Biochemist: This site mixes exposed hydrophobic side chains with polar groups and open backbone, so a binder has to cover the greasy parts without stranding the polar ones. The target is a DNA-binding protein from Bacilli, or possibly one domain of it: MNTPDKVPLILGRYVNQQTLMKELHIGFDTLKMLHLNGLEAVIIGRQHLYDLEDLKNVLNQLKSAEHK

The starting design is a 94-residue minibinder: MSEAERRRRLIMRLEIAGAALYFAIRDGDESVEFWIEQIEELKGVVRRLVESESKRRRLLRRLNRLRRAVERGEPRKELLHELVSIMEEIEEAL

A model of the two together, with the target as the first chain:
């Protein structure tokens, strides 16, 4: 995520699974863990789309839960 | 269902169809029929979401033109450029 004015906001909300994993440098195990903590995919055709705001919320939730 | 909730759901459908189409074309994934299906979904959302008749008609013409470009097998780079431009115009019409 570089500059907010390069992509229409309505194209910047959802990303497919391949792009998510590549850009975040995460593997299937990490993605599975995110699913277990509430991340949901929208399935369209063969694509799994992820709401980046949902991802941000799940990550913030996990960060807050690790306080010991 | 409230009008605000209906609008929110329409925006969500727009975002999902736009992203699905964008990544499918970019990666050369899915069928041409799938690409056309997403274009038709975008048209359906535009009909319900864009209040200005003149803007709505222009957007529908551009989406129909995009569909014909897909059917003719125009280069994916050109299809993506046009898709992004259409989505920018949709955003401005909201």
């Amino acid at each position: 995520m570089n500059t907010p004015d390069k992509v229409p906001l309505i194209l910047g909300r959802y990303v497919n699974q391949q792009t998510l994993m590549k850009e975040l440098h995460i593997g299937f195990d990490t993605l599975k863990m995110l699913h277990l903590n509430g991340l949901e995919a929208v399935i369209i055709g063969r694509q799994h789309l992820y709401d980046l705001e949902d991802l941000k919320n799940v990550l913030n939730q996990l960060k807050s839960a690790e306080h010991k | 269902m409230s009008e605000a909730e209906r609008r929110r759901r329409l925006i969500m459908r727009l975002e999902i169809a736009g992203a699905a189409l964008y990544f499918a074309i970019r990666d050369g994934d899915e069928s041409v029929e799938f690409w056309i299906e997403q274009i038709e979904e975008l048209k359906g959302v535009v009909r319900r979401l864009v209040e200005s008749e003149s803007k709505r008609r222009r957007l529908l013409r551009r989406l129909n033109r995009l569909r014909r470009a897909v059917e003719r097998g125009e280069p994916r780079k050109e299809l993506l450029h046009e898709l992004v431009s259409i989505m920018e115009e949709i955003e401005e019409a909201l």

Structural biologist: Its helices 1 and 4 meet the target's loop around Ile10. Helix 1 also lies across target strand residues Tyr14 and Ile44, and the binder loop after it reaches target Arg46. Every structure and outcome here comes from computation, not from measurement.

Biochemist: Taking substitutions in the binder, is Leu14→Ser with Glu15→Asp favourable or unfavourable?

Structural biologist: Unfavourable, by prediction. Both sit in helix 1. Leu14 packs against target Ile10, whereas serine makes no steady contact. Glu15 reaches target Ile10, Arg13 and Tyr14, and aspartate keeps only Tyr14. Shortening both probably uncovers Ile10, though this variant cannot divide the blame.

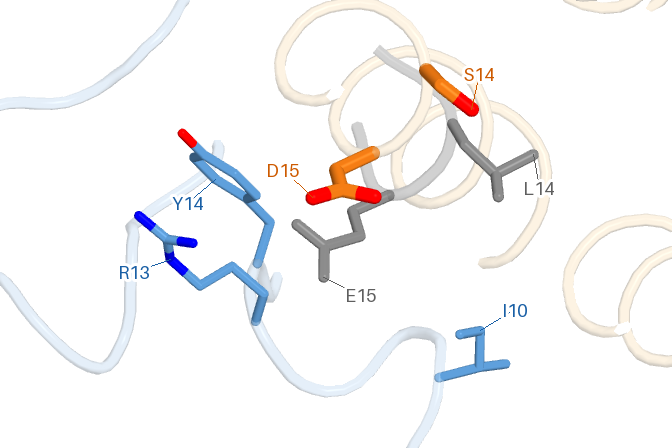
Leu14→Ser and Glu15→Asp beside target Ile10, Arg13 and Tyr14, with old side chains gray, new ones orange and target residues blue. Dashes in these pictures mark polar contacts in a single prediction; the discussion ignores those that don't recur across predictions.

Biochemist: Does Glu91→Arg enhance affinity over the starting design?

Structural biologist: No, predicted affinity is diminished. From helix 4, Glu91 lies against target Pro8, Leu9 and Ile10 and hydrogen-bonds to the Leu9 backbone. Arginine retains only Ile10. A carboxylate can accept hydrogen bonds from backbone amides and arginine cannot, which may be the difference.

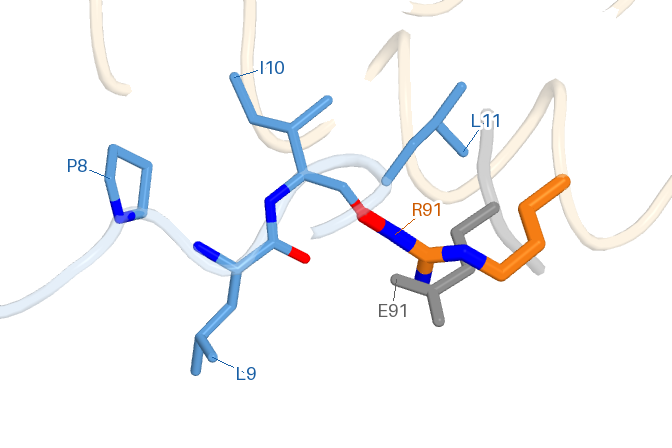
Glu91→Arg beside target Pro8, Leu9 and Ile10.

Biochemist: Does binding survive Glu15→Asp alone intact?

Structural biologist: No, it is expected to weaken. Aspartate again keeps only target Tyr14, and binder Glu91 loses its backbone hydrogen bond. The charge is unchanged, so glutamate's extra reach seems to matter.

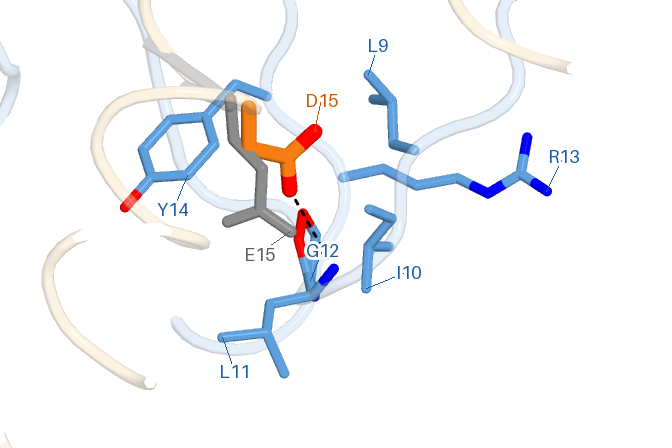
Glu15→Asp near target Ile10, Arg13 and Tyr14.

Biochemist: Would the Asp27→Gln variant bind less well?

Structural biologist: No, about as well in the model. Asp27, in helix 1, only grazes target Asn16 and Gln18. Glutamine hydrogen-bonds to target Asn16 and Thr19, but binder Arg26 loses its own bond to Thr19, so the changes may cancel. The starting design remains the best so far.

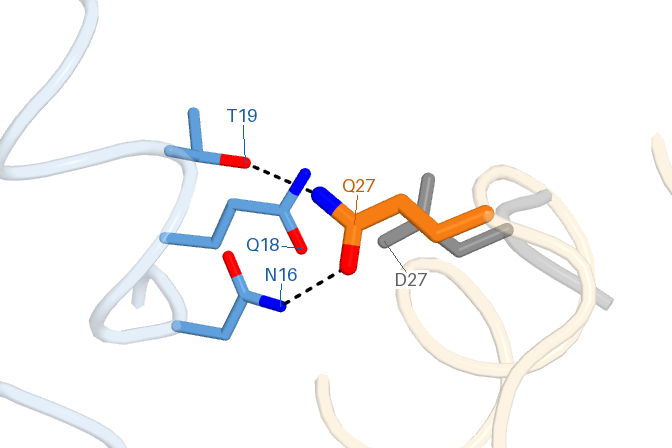
Asp27→Gln with target Asn16, Gln18 and Thr19.

Biochemist: What's the binding outcome of Glu91→Ile?

Structural biologist: A predicted reduction. Isoleucine cannot make the backbone hydrogen bond and hardly reaches target Ile10, which binder Leu14 and Glu15 also release. Hydrophobic neighbours evidently don't guarantee that a hydrophobic side chain fits.

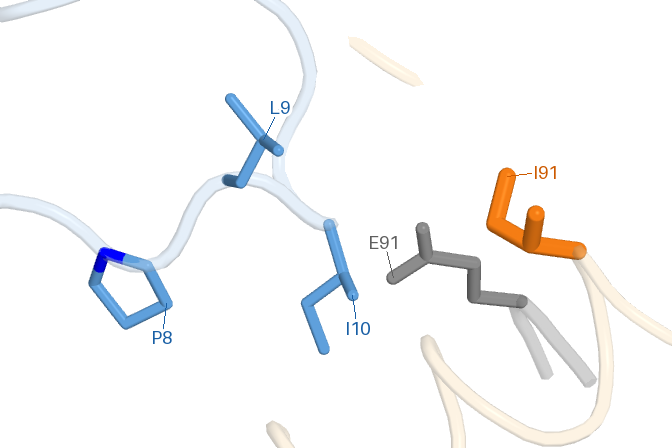
Glu91→Ile near target Pro8, Leu9 and Ile10.

Biochemist: Is Glu91→Trp favourable or unfavourable?

Structural biologist: Unfavourable, as computed. Tryptophan rests on target Ile10 and hydrogen-bonds to its backbone, but gives up target Pro8 and Leu9. Binder Leu14 and Glu15 again lose Ile10. Just any backbone bond apparently won't replace glutamate's fit.

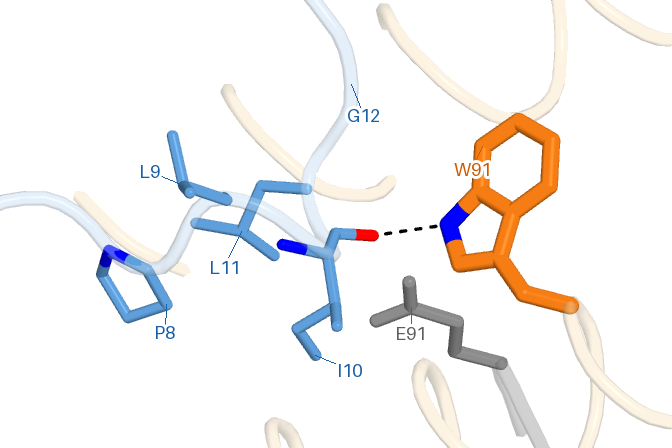
Glu91→Trp beside target Leu9, Ile10 and Leu11.

Biochemist: Does Phe23→Leu show enhanced affinity?

Structural biologist: No, modelled affinity falls. Phe23, in helix 1, covers target Val15, Asn16 and Thr19. Leucine keeps the first two, while binder Glu91 loses some packing. A broad, flat ring may suit this surface better than a smaller, branched chain.

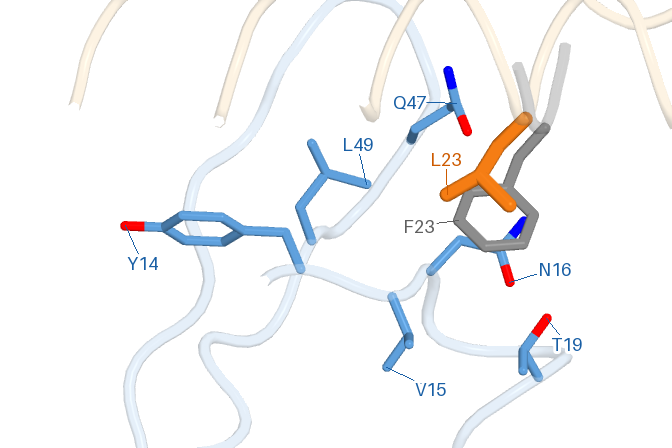
Phe23→Leu with target Val15, Asn16 and Thr19.

Biochemist: Does binding come through Glu30→Pro intact?

Structural biologist: No, it weakens sharply in the prediction. Glu30, in the loop after helix 1, packs against target Arg46 and hydrogen-bonds to its backbone. Proline keeps the packing but loses the bond, and its ring may also restrict the loop's shape.

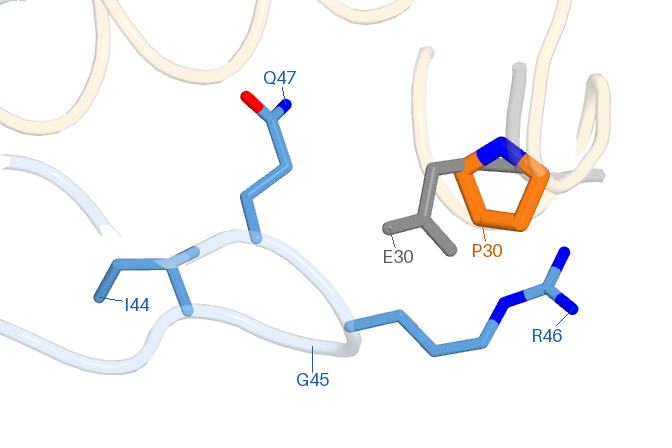
Glu30→Pro beside target Gly45, Arg46 and Gln47.

Biochemist: Would Phe23→Tyr bind less well than the best design so far?

Structural biologist: No, it is predicted to bind better, and it is carried forward. Tyrosine keeps target Val15 and Asn16 and, like leucine, drops Thr19, so losing that contact alone is unlikely to explain leucine's result. The ring is preserved, but no new contact accounts for the gain.

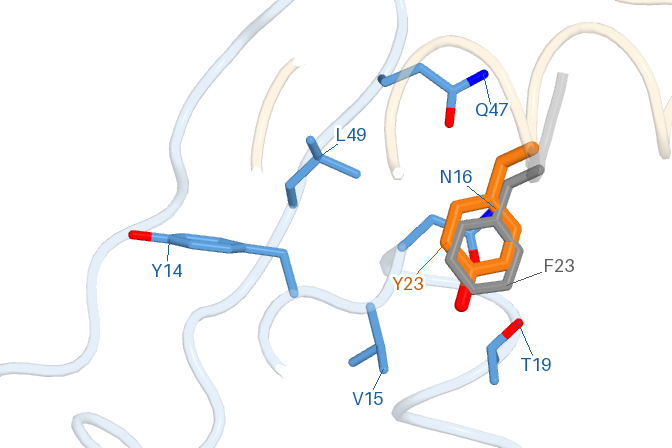
Phe23→Tyr with target Val15, Asn16 and Thr19.

Biochemist: With Tyr23 in place, what's the outcome of Leu83→Tyr?

Structural biologist: A computed improvement, making this the best design so far. Leu83, in helix 4, has no stable target contact, and tyrosine just brushes target Leu11. Binder Glu91 gains a hydrogen bond to the target's Ile10 backbone, so the benefit may be indirect, through how the helix sits.

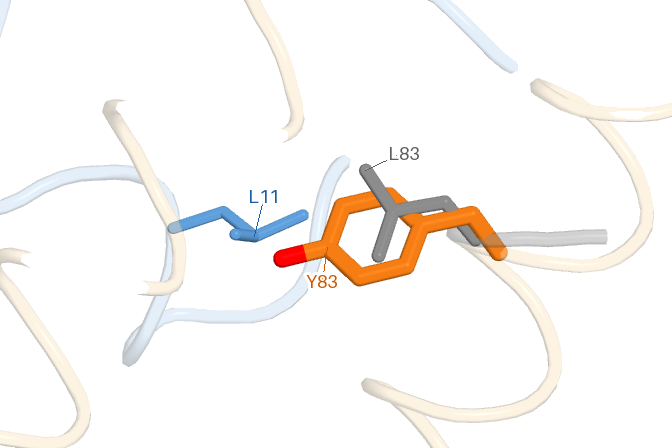
Leu83→Tyr near target Leu11.

Biochemist: Is Glu15→Val with Tyr23→Ser favourable or unfavourable?

Structural biologist: Strongly unfavourable, by prediction. Valine keeps target Ile10 and Tyr14 but loses Arg13, while serine keeps target Asn16 but loses Val15. Binder Glu91's new bond goes too. Smaller side chains have fared poorly at both positions, so either could be responsible.

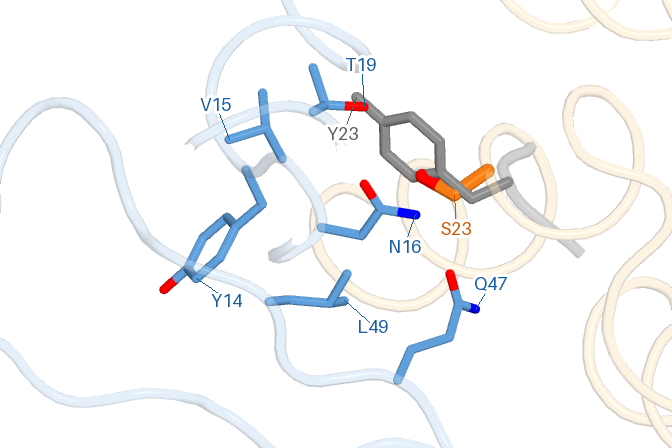
Tyr23→Ser near target Val15 and Asn16.

Biochemist: Does Glu91→Arg enhance affinity now that both tyrosines are present?

Structural biologist: No, expected affinity is greatly diminished. Glutamate here bonds to the backbone of both target Leu9 and Ile10. Arginine forfeits both bonds and merely packs against Ile10, which supports the idea that this loop wants an acceptor.

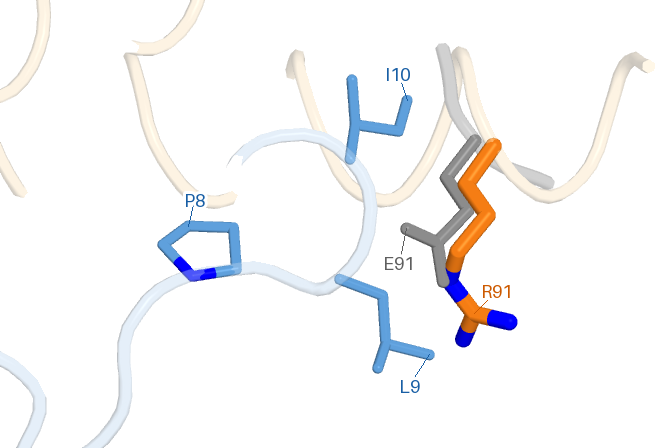
Glu91→Arg with target Pro8, Leu9 and Ile10.

Biochemist: Does binding survive Leu14→Ala with Glu30→Ser?

Structural biologist: Not intact; the model has it weakening. Alanine scarcely reaches target Ile10. Glu30 in this design packs against target Gly45 and Arg46, with a backbone hydrogen bond and a salt bridge to Arg46, and serine leaves only a glancing touch. Two separate patches suffer, and their shares are unresolved.

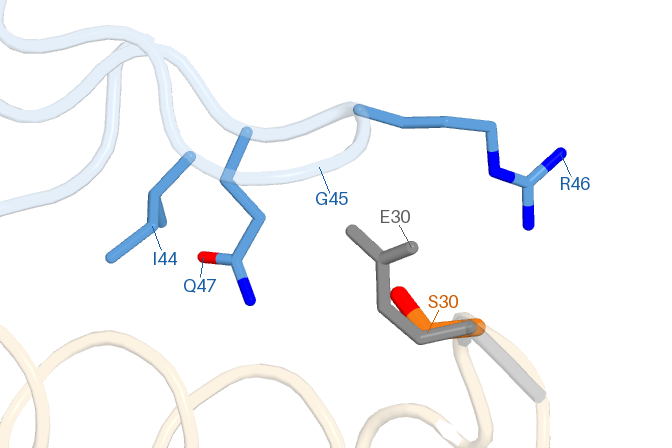
Glu30→Ser beside target Gly45 and Arg46.

Biochemist: Would the Glu30→Tyr variant bind less well?

Structural biologist: Yes, far less well, as modelled. Tyrosine lies against target Arg46 and Gln47 but makes neither of glutamate's polar interactions. Binder Asp29 also loses its salt bridge to Arg46, and binder Phe34 leaves target Gly45. Bulk seems a poor substitute for polar pairing here.

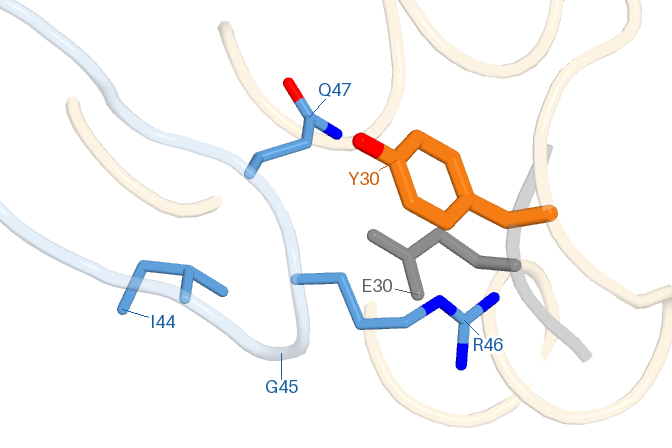
Glu30→Tyr beside target Arg46 and Gln47.

Biochemist: What's the binding outcome of Met87→Phe?

Structural biologist: A reduction is predicted. Met87, in helix 4, packs against target Ile10 and Leu11. Phenylalanine keeps both and adds target Pro8, but binder Ile90 loses Ile10. Perhaps flexible methionine shares this space better than a rigid ring.

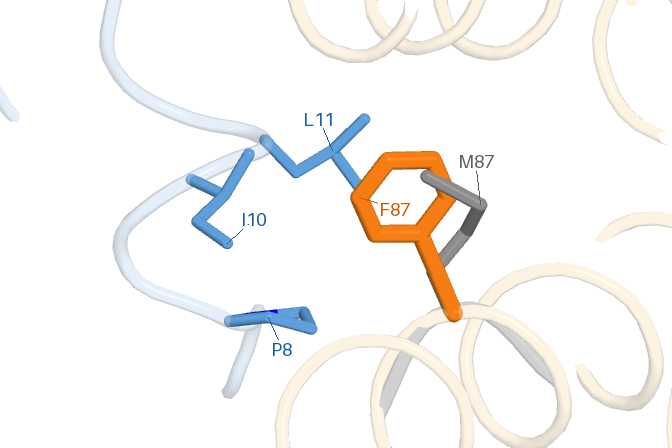
Met87→Phe with target Pro8, Ile10 and Leu11.

Biochemist: Is Asp29→Ala favourable or unfavourable?

Structural biologist: Neither; it looks neutral in the prediction and is not kept. Alanine removes this loop residue's salt bridge to target Arg46 and adds nothing. That bridge appears dispensable, possibly because binder Glu30 also pairs with the arginine.

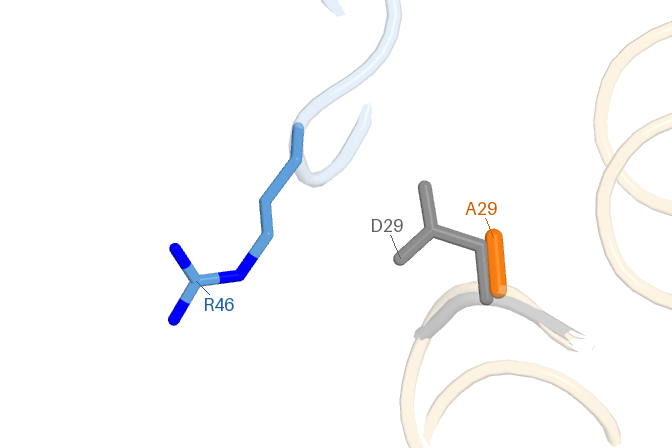
Asp29→Ala near target Arg46.

Biochemist: Does Ala19→Glu show enhanced affinity?

Structural biologist: No, computed affinity drops steeply. Ala19, in helix 1, sits against target Tyr14. Glutamate still touches it, but binder Glu15 loses target Ile10, and binder Glu91 loses its bond to that residue's backbone. A larger, charged group probably fits badly in this close, largely hydrophobic spot.

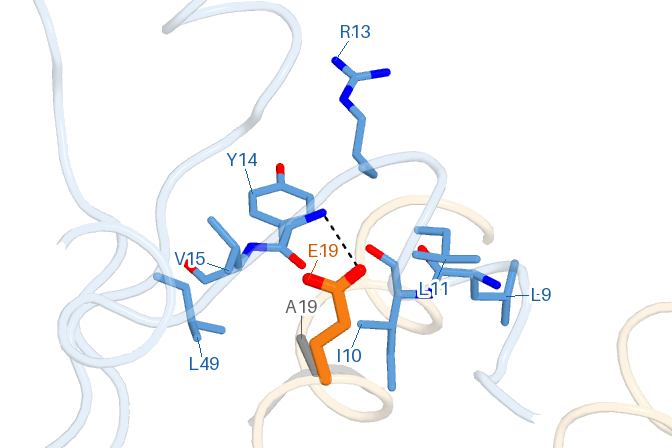
Ala19→Glu among target Leu11, Tyr14 and Leu49.

Biochemist: Does binding survive Gly18→Val intact?

Structural biologist: No, it is predicted to weaken severely. Gly18, in helix 1, only skims target Leu11. Valine packs against target Ile10, but the binder shifts position: its Leu14 loses that isoleucine, and its Glu15 loses target Arg13 and Tyr14. Glycine's lack of a side chain likely lets the helix approach closely.

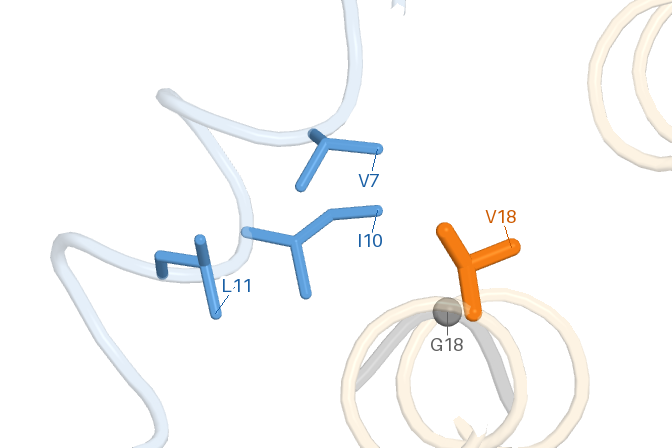
Gly18→Val near target Val7, Ile10 and Leu11.

Biochemist: Would Asp29→Asn with Lys77→Glu bind less well than the best design so far?

Structural biologist: No, it is expected to bind better, and both are kept. Asn29 trades the salt bridge for a main-chain hydrogen bond to target Arg46 and another bond to target Gln47. In helix 4, Lys77 has no steady contact, whereas glutamate lies against target Met1 and Asn2 and hydrogen-bonds to Asn2. Either substitution, or both, could supply the gain.

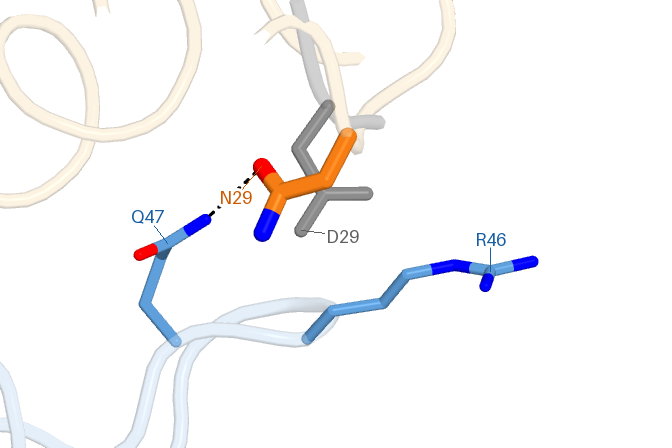
Asp29→Asn with target Arg46 and Gln47.

Biochemist: Which design comes out best overall?

Structural biologist: That one, carrying Phe23→Tyr, Asp29→Asn, Lys77→Glu and Leu83→Tyr. It is predicted to bind far better than the start, with a confidently modelled interface, although real binding is unknown. Its sequence is: MSEAERRRRLIMRLEIAGAALYYAIRDGNESVEFWIEQIEELKGVVRRLVESESKRRRLLRRLNRLRRAVERGEPREELLHEYVSIMEEIEEAL

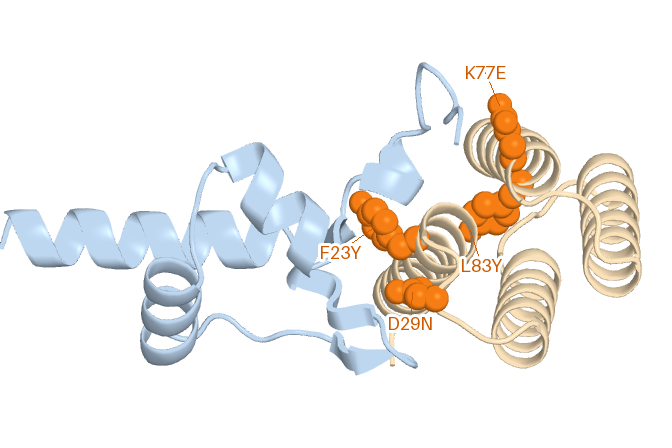
The final complex, with the target pale blue, the binder pale orange and side chains that differ from the start as orange spheres.

Biochemist: So what does this target want from a binder?

Structural biologist: The predictions favour hydrophobic cover with well-placed polar anchors. Binder Leu14, Met87 and Ile90 surround target Ile10, while binder Ile16 and Phe34 cover target Ile44, though only methionine among these is varied alone. Glutamate is preferred at binder 91 for the target's Leu9 and Ile10 backbone, at 30 for target Arg46, and at 15 for its reach to target Arg13 and Tyr14.

Binder position 23 favours an aromatic ring, especially tyrosine, and tyrosine also helps at 83. Asn29 and Glu77 help as a pair, with helix 4 engaging the target's N-terminus. Positions 27 and 29 tolerate some change.

The predictions argue against enlarging binder Gly18 or Ala19, shortening Glu15, putting phenylalanine at 87, or trading the glutamates at 30 and 91 for side chains that pack but lose their polar partners.